The target is the Sporulation initiation factor Spo0A C-terminal domain-containing protein from Lachnospiraceae, shown here in a sequence that may be one domain of it: MERIKEVLKQEGISQSYRGYWYIVSSVKLVMEDEQRLLHVRKEIYQKVAEEYQIDVRSVERDIRTVRDVFCRKNPTKEFLFLKNDRHLYPREFIELLAEYVRQRN
The binder is a nanobody, numbered straight along the chain from its first residue, and it starts as: DVQLQESGGGSVQAGGSLTLSCTASGLVSRILIMGWYRQAPGKERELIATIVGKRLIMYKDSVQGRFIITRDNTGDNTKSTVTLQMNRLKPEDTAVYYCNTYDGETNEQTWGQGTRVTVSS

Predicted starting complex, target first:
Amino acid sequence: MERIKEVLKQEGISQSYRGYWYIVSSVKLVMEDEQRLLHVRKEIYQKVAEEYQIDVRSVERDIRTVRDVFCRKNPTKEFLFLKNDRHLYPREFIELLAEYVRQRN
Amino acid sequence: DVQLQESGGGSVQAGGSLTLSCTASGLVSRILIMGWYRQAPGKERELIATIVGKRLIMYKDSVQGRFIITRDNTGDNTKSTVTLQMNRLKPEDTAVYYCNTYDGETNEQTWGQGTRVTVSS
């Protein structure tokens, strides 16, 4: 779990973003069971919303905010912009971060 | 460093299929992303398919639904192989195709030598 915090720090994402903690919890859920990515709203966003006692739409919105910051800080990573706009969906962003964590073990 | 060996390619009639393969060796454990670029005559090189880790797959709209990228999931940390299955090929798919890897720690890229694909009408 500390691996995801190191990844976020390296990519310039600080704890000042509300979505920071939602992403930490989301990546933990994916690392426990990758099948959760098939049903992201129920298996990830709702679980995170329950954990932090907030609305599920706020979880998704705040994760989107962090994704947008990540993309802005990484303009040379062409895979983030494959469709000529930022169509990396929030679940794909969570999956990307989980892969960063997995590869840096 | 990472070394890439590409194979496959050649000539095919429109509607046909080809499979490209790219095997990475060396510091394979650091490869976060593998992908395929192509460059048609007189055009800029473009990223068309990418796989992050083992499962996060993204395609350019022009190949979505026709091309399939896969990465070897056997867990061998000495080699990693990515393939591109190209179906329902069109003359506009004629290009040199390049395998590319992305090091997750250094952000460095490694390029294959290029593999020519010609699609005749």
Every structure and every verdict on binding below is computed, read from the interfaces of predicted complexes, and none has been measured.

Would a design with leucine 32 to phenylalanine outcompete the starting nanobody for the target? Yes, plausibly it would: the prediction is better binding. Residue 32 sits in CDR1, the first binding loop, and leucine there touches the target's Glu99, Tyr100 and Gln103. Phenylalanine touches the same three. What changes is next door: the binder's Arg55 now also reaches the target's Glu99, with a salt bridge, and lies against its Arg102, while the binder's Val52 lets go of Glu99. A flat aromatic ring probably suits a surface that includes Tyr100, though the new contacts of Arg55 may matter as much. This mutation is kept, and the design carrying it becomes the parent.

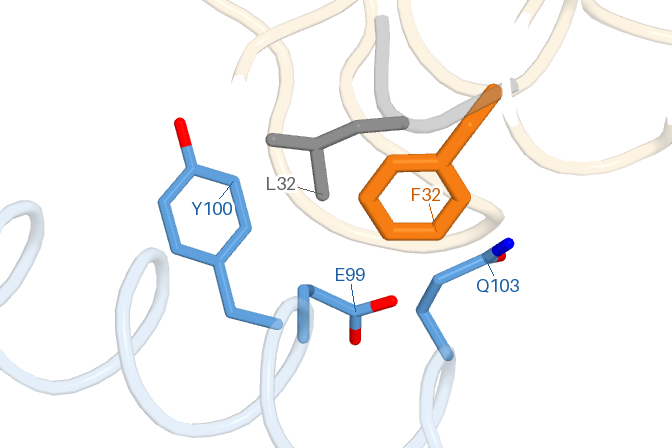
Leucine 32 to phenylalanine on the binder, with the old side chain in gray, the new one in orange, and the target's Glu99, Tyr100 and Gln103 in blue. These views use one predicted model apiece and draw its polar contacts as dashes; the text goes by what most predictions agree on, which may be fewer bonds.

What's the likely effect of valine 52 to tyrosine? Likely a loss in binding, and a large one. Valine 52 lies in CDR2, the second binding loop, where it rests against the target's Leu96. With tyrosine in its place, the prediction no longer settles on a reliable arrangement of the two proteins, so there are no new contacts to read. Tyrosine is much larger than valine and brings a polar hydroxyl, and the likeliest reading is that this spot has no room for it. The parent stays as it was, with valine 52.

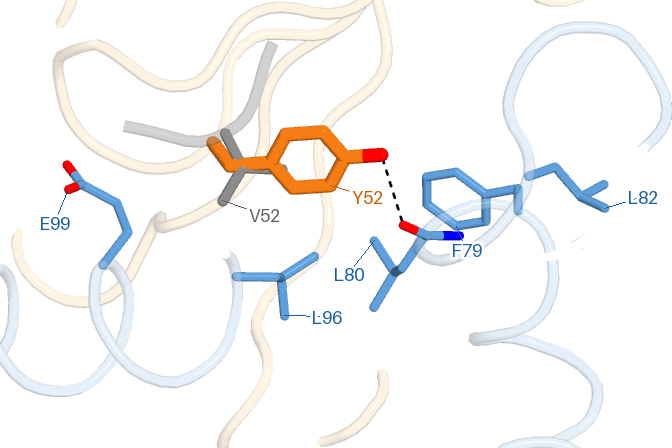
Valine 52 to tyrosine on the binder, with the target's Phe79, Leu80, Leu82, Leu96 and Glu99.

Choose one label for arginine 55 to phenylalanine: beneficial, detrimental or neutral. Detrimental, by a wide margin in the prediction. In the parent, this CDR2 arginine forms salt bridges with two of the target's acids, Glu34 and Glu99. It also lies close to the target's Arg102, a like charge that should cost something. Phenylalanine removes that repulsion, but it removes the attraction too, and the modelled complex loses its dependable binding position. The inference is that a positive charge facing two glutamates is worth more than the discomfort beside Arg102. Arginine 55 stays in the parent.

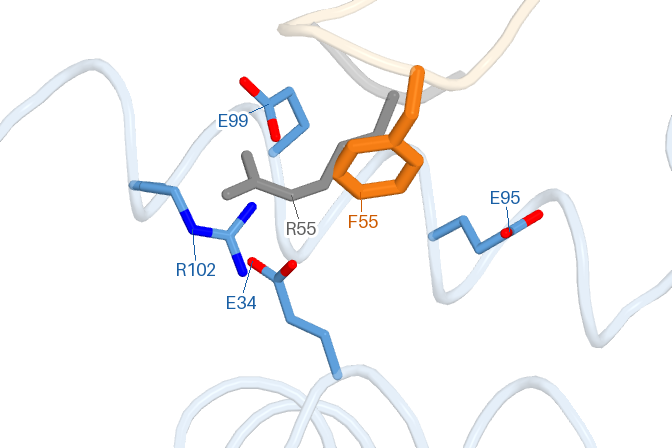
Arginine 55 to phenylalanine on the binder, with the target's Glu34, Glu95, Glu99 and Arg102.

Is leucine 56 to arginine something I'd regret ordering, binding-wise? Probably; predicted binding gets much worse. Leucine 56, also in CDR2, nestles among the target's Glu92, Glu95 and Leu96. Two acids nearby make arginine look tempting, yet the model can't place this design with any certainty. Arginine is longer than leucine and carries a charge, so it probably gives up a snug, greasy fit beside Leu96 that its attraction to the glutamates doesn't repay. The mutation is dropped.

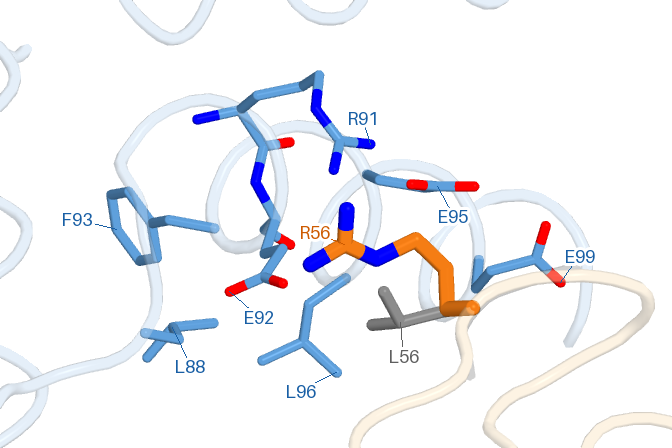
Leucine 56 to arginine, laid onto the parent's pose, with the target's Leu88, Arg91, Glu92, Phe93, Glu95, Leu96 and Glu99.

Would the tyrosine 59 to phenylalanine design outcompete the parent? Plausibly not; the two look evenly matched in the prediction. Residue 59 is at the far end of CDR2 and only grazes the target's Leu82 and Lys83. Phenylalanine grazes the same two. The mutation takes away a single hydroxyl group and keeps the ring, which suggests that the hydroxyl does little for binding here. With nothing gained, the parent keeps its tyrosine.

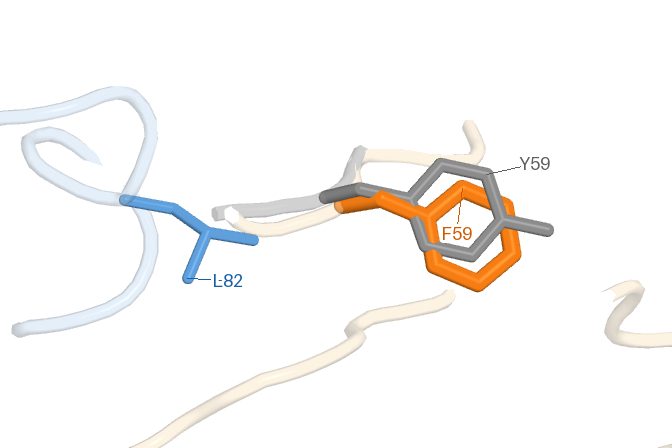
Tyrosine 59 to phenylalanine on the binder, with the target's Leu82.

What's the likely effect of leucine 56 to methionine? Likely a loss in binding, again a large one. This is a far gentler swap than arginine at the same position: methionine is uncharged, greasy and similar in size. Even so, the leucine's contacts with the target's Glu92, Glu95 and Leu96 have no trustworthy replacement, because the predicted complex becomes uncertain as a whole. Methionine is a longer, unbranched chain, so the shape of leucine may matter here as well as its greasiness. Leucine 56 remains.

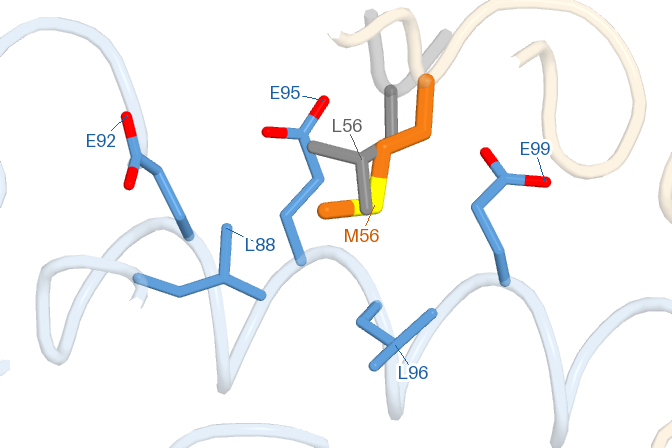
Leucine 56 to methionine on the binder, with the target's Leu88, Glu92, Glu95, Leu96 and Glu99.

Choose one label for tyrosine 102 to lysine: beneficial, detrimental or neutral. Detrimental, and strongly so in the prediction. Tyrosine 102 belongs to CDR3, the third binding loop, and its ring lies against the target's Lys77 and Phe79. Lysine loses the ring and puts a positive charge near Lys77, which is positive already. Repulsion between the two is a plausible reason why the model finds no binding arrangement it can stand behind. The parent keeps tyrosine 102.

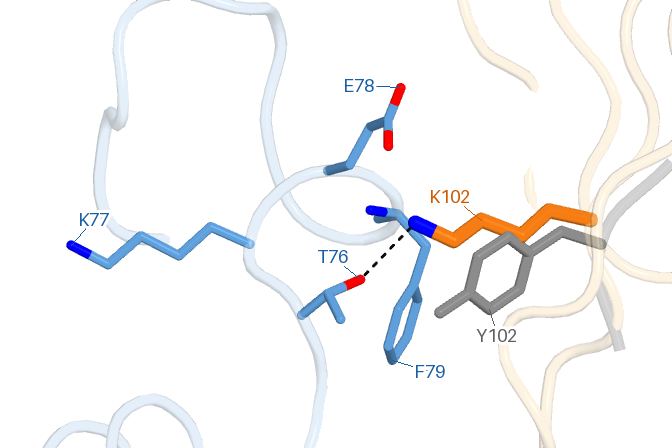
Tyrosine 102 to lysine on the binder, with the target's Thr76, Lys77, Glu78 and Phe79.

Is leucine 56 to serine something I'd regret ordering? Probably; binding is predicted to get much worse. The side chain that filled the space by the target's Glu92, Glu95 and Leu96 is replaced by a short, polar one. Serine is too small to cover Leu96 as leucine does, and the likely result is a gap where there was a contact. The prediction gives no firm position for this design either, and it is set aside.

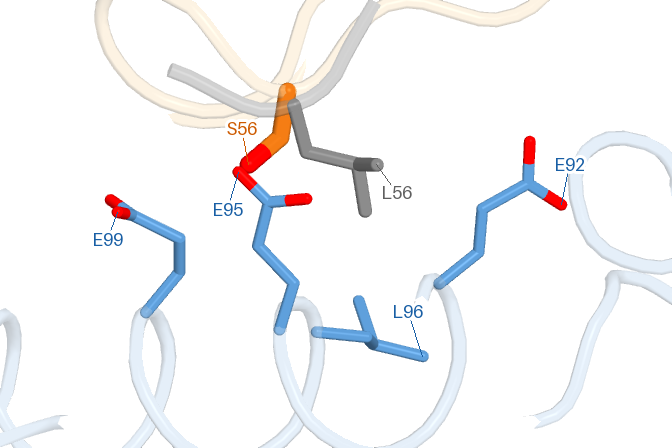
Leucine 56 to serine, laid onto the parent's pose, with the target's Glu92, Glu95, Leu96 and Glu99.

Would an arginine 55 to asparagine design outcompete the parent? No, plausibly it would lose, and by a lot. Asparagine is polar, as arginine is, but it is shorter and has no charge. It can't form the salt bridges that arginine 55 makes with the target's Glu34 and Glu99, and the modelled complex again becomes unreliable. Together with the phenylalanine result, this suggests that polarity alone isn't enough at position 55 and that the positive charge is what counts. Arginine 55 is retained.

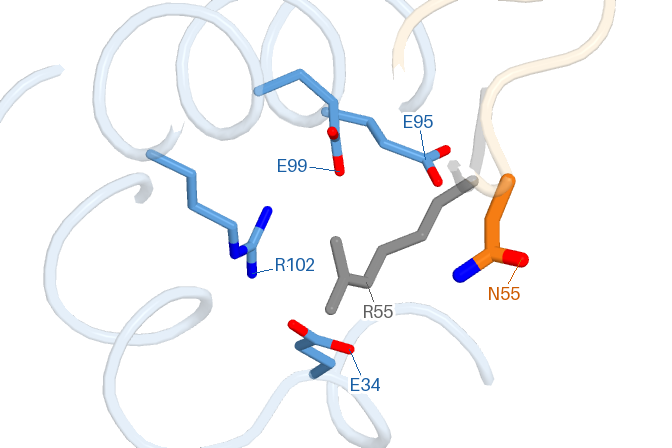
Arginine 55 to asparagine, laid onto the parent's pose, with the target's Glu34, Glu95, Glu99 and Arg102.

What's the likely effect of methionine 58 to leucine? Likely a gain in binding. Methionine 58, in CDR2, touches only the target's Leu88 in the parent. Leucine keeps that contact and adds Phe79 and Glu92. Elsewhere, the binder's Asn107, in CDR3, picks up a hydrogen bond to the target's Thr76. Leucine's compact, branched side chain probably fills this greasy spot better than methionine's flexible one, though the new bond from Asn107 may share the credit. The mutation is carried forward, so the parent now has phenylalanine 32 and leucine 58.

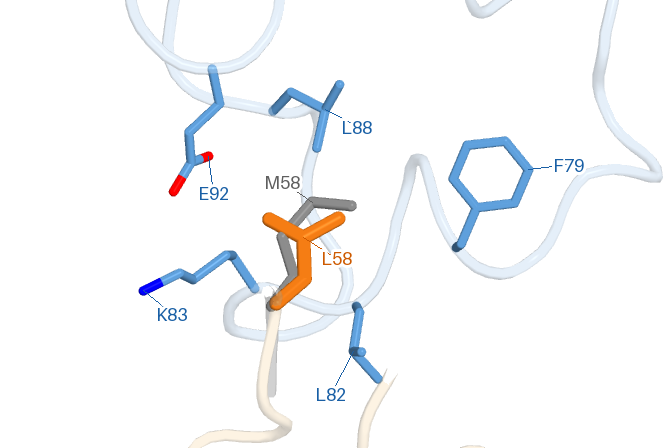
Methionine 58 to leucine on the binder, with the target's Phe79, Leu82, Lys83, Leu88 and Glu92.

Choose one label for leucine 58 to phenylalanine: beneficial, detrimental or neutral. Detrimental, with a large predicted loss. Leucine 58 has just settled against the target's Phe79, Leu88 and Glu92, and one might guess that a ring would stack on Phe79. Instead, the prediction loses its grip on how the two proteins meet. Phenylalanine is greasy too, so the likelier problem is its bulk and stiffness. The parent keeps leucine 58.

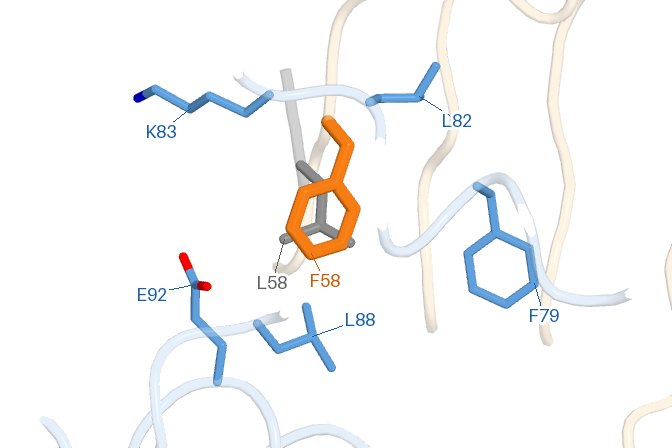
Leucine 58 to phenylalanine on the binder, with the target's Phe79, Leu82, Lys83, Leu88 and Glu92.

Is tyrosine 102 to phenylalanine something I'd regret ordering, binding-wise? Probably; predicted binding gets worse, though less drastically than with lysine. In the parent, the side chain of tyrosine 102 makes a hydrogen bond to the backbone of the target's Thr76, and its ring touches Lys77 and Phe79. Phenylalanine has no hydroxyl to make that bond, and in the model it holds no lasting contact with the target at all. The binder's Glu105 also loses its salt bridge with the target's Arg104. The hydroxyl seems to help anchor the ring, so tyrosine stays.

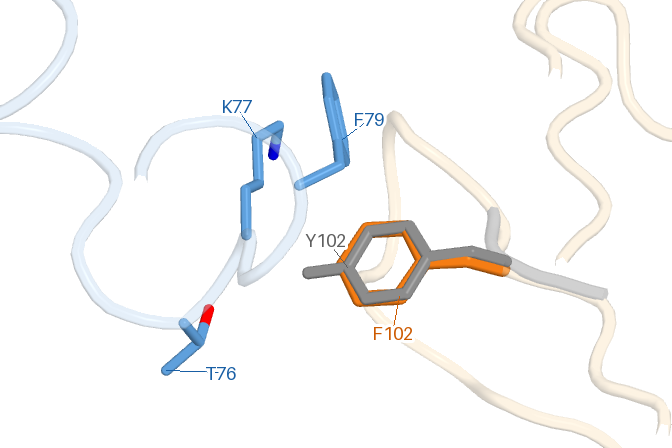
Tyrosine 102 to phenylalanine on the binder, with the target's Thr76, Lys77 and Phe79.

Would the isoleucine 33 to tryptophan design outcompete the parent? No, plausibly it would lose, and heavily. Isoleucine 33, in CDR1, sits against the target's Phe79, and tryptophan still does. The damage shows around it. The binder's Thr50 comes away from Phe79, its Val52 from Leu96, and its Arg55 loses the salt bridge with Glu99; the only new contact is the binder's Phe32 on Leu96. Tryptophan is much bigger than isoleucine, and it probably pushes its neighbours out of place. Isoleucine 33 is kept.

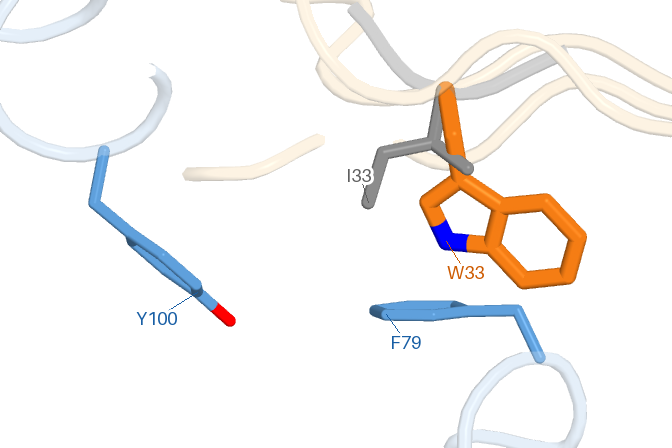
Isoleucine 33 to tryptophan on the binder, with the target's Phe79 and Tyr100.

What's the likely effect of leucine 56 to isoleucine? Likely a loss in binding, and a large one. No swap could be much closer: isoleucine has the same atoms as leucine, with the branch one carbon nearer the backbone. Yet the model no longer finds a dependable home for the binder beside the target's Glu92, Glu95 and Leu96. The contacts can't show why so small a change costs so much, but it fits the idea that this spot is fussy about shape. Leucine 56 stays.

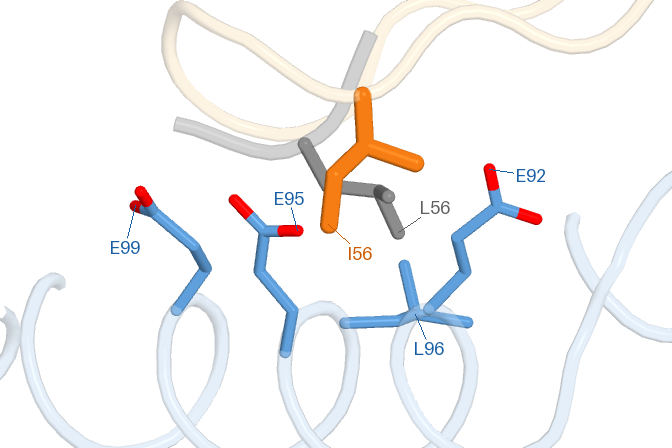
Leucine 56 to isoleucine on the binder, with the target's Glu92, Glu95, Leu96 and Glu99.

Choose one label for isoleucine 33 to alanine: beneficial, detrimental or neutral. Detrimental; binding is predicted to be worse, though not as badly as with tryptophan. Alanine still touches the target's Phe79, and the binder's Phe32 shifts to reach both Phe79 and Leu96. Against that, the binder's Thr50 loses Phe79, Val52 loses Leu96, and Arg55 no longer rests against Glu99. Alanine is much smaller than isoleucine, so it probably leaves space that the neighbours move to fill. The parent is unchanged.

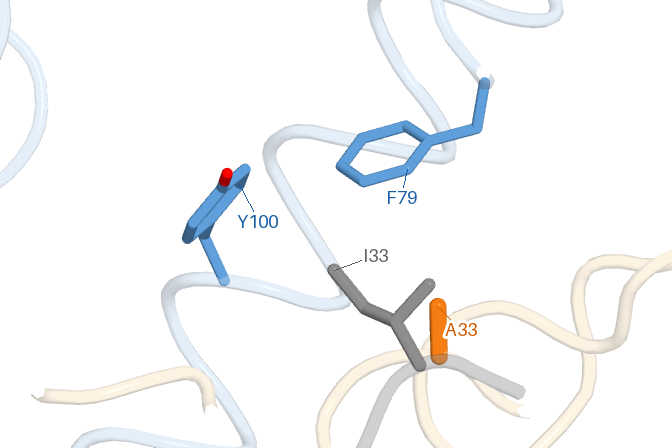
Isoleucine 33 to alanine on the binder, with the target's Phe79 and Tyr100.

Is glycine 104 to phenylalanine something I'd regret ordering? Probably; binding is predicted to get worse, even though this mutation adds contacts. Glycine 104, in CDR3, has no side chain to offer, but its backbone makes a hydrogen bond to the target's Lys77. Phenylalanine keeps that bond and touches the target's Phe70, Lys77, Phe79, Leu96 and Tyr100, while the binder's Glu105 gains a hydrogen bond to Tyr100. The price is paid in CDR2: Val52 loses Leu96, the backbone of Lys54 loses its hydrogen bond to Glu99, and Arg55 loses its contact with Arg102. The large ring probably disturbs a CDR2 fit that was worth more than the contacts it brings. Glycine stays.

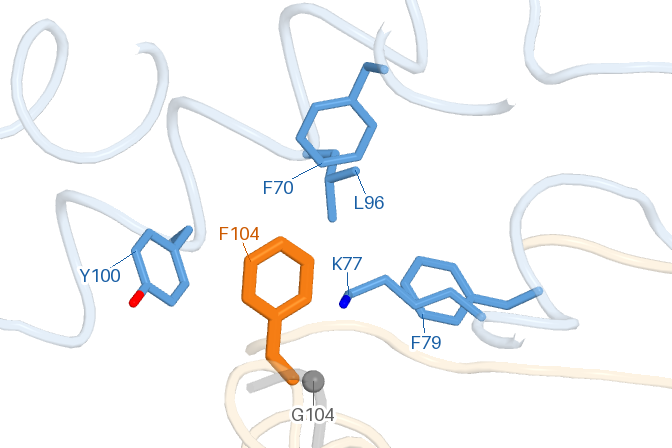
Glycine 104 to phenylalanine on the binder, with the target's Phe70, Lys77, Phe79, Leu96 and Tyr100.

Would a tyrosine 59 to alanine design outcompete the parent? No, plausibly it would lose by a large margin. That may surprise, since tyrosine 59 only brushes the target's Leu82 and Lys83, and those light contacts don't explain the collapse in the model's certainty. Phenylalanine was tolerated here and alanine isn't, so the ring seems to matter where the hydroxyl doesn't. Perhaps it helps to hold the binder's own loop in shape. Tyrosine 59 remains.

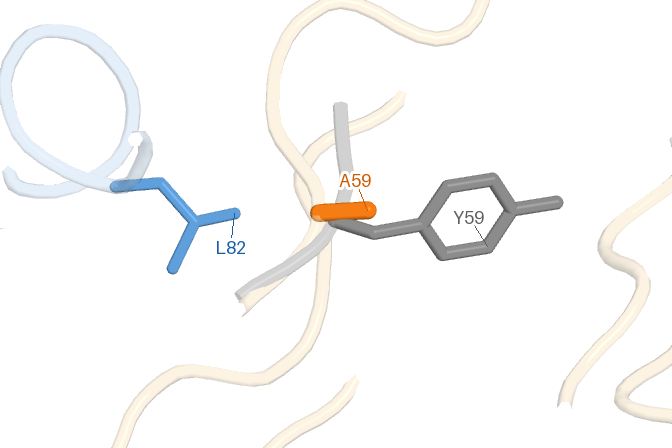
Tyrosine 59 to alanine, laid onto the parent's pose, with the target's Leu82.

The best design overall is therefore the parent with two mutations, leucine 32 to phenylalanine and methionine 58 to leucine. It is predicted to bind far better than the starting nanobody, with moderate confidence in its modelled interface: DVQLQESGGGSVQAGGSLTLSCTASGLVSRIFIMGWYRQAPGKERELIATIVGKRLILYKDSVQGRFIITRDNTGDNTKSTVTLQMNRLKPEDTAVYYCNTYDGETNEQTWGQGTRVTVSS

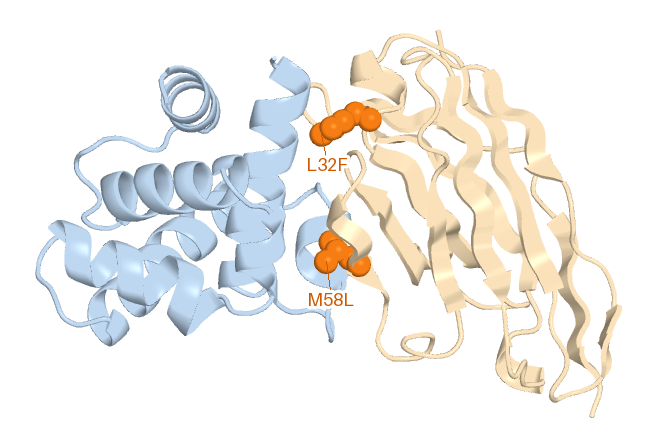
The whole final complex, with the target in pale blue, the binder in pale orange, and the side chains that differ from the start as orange spheres.

So what does this target want from a binder? The predictions favor a CDR2 that matches a patch of glutamates and greasy residues. Position 55 needs a positive charge for the target's Glu34 and Glu99; arginine supplies it, and neither an aromatic nor a neutral polar residue makes up for its loss. Position 56 wants leucine itself, beside Leu96, since a charged, a small polar and two other greasy side chains all fare far worse. Position 58 also favors leucine, against Phe79 and Leu88, with methionine weaker and phenylalanine much worse. Position 52 suits a small greasy residue such as valine, though tyrosine is the only alternative tried. Position 59 needs an aromatic ring, with or without its hydroxyl.

In CDR1, phenylalanine at 32 is favored over leucine near Tyr100, and isoleucine at 33 is a middle size that beats both larger and smaller choices. In CDR3, position 102 calls for tyrosine, with both its ring and its hydroxyl, and glycine at 104 does better than a bulky ring.

What to avoid follows from this: extra bulk at 33, 52, 58 or 104, a positive charge beside the target's Lys77, and any trade that gives up the arginine at 55. New contacts are no guarantee either, because a side chain that gains several of its own can still cost the binder more through its neighbours.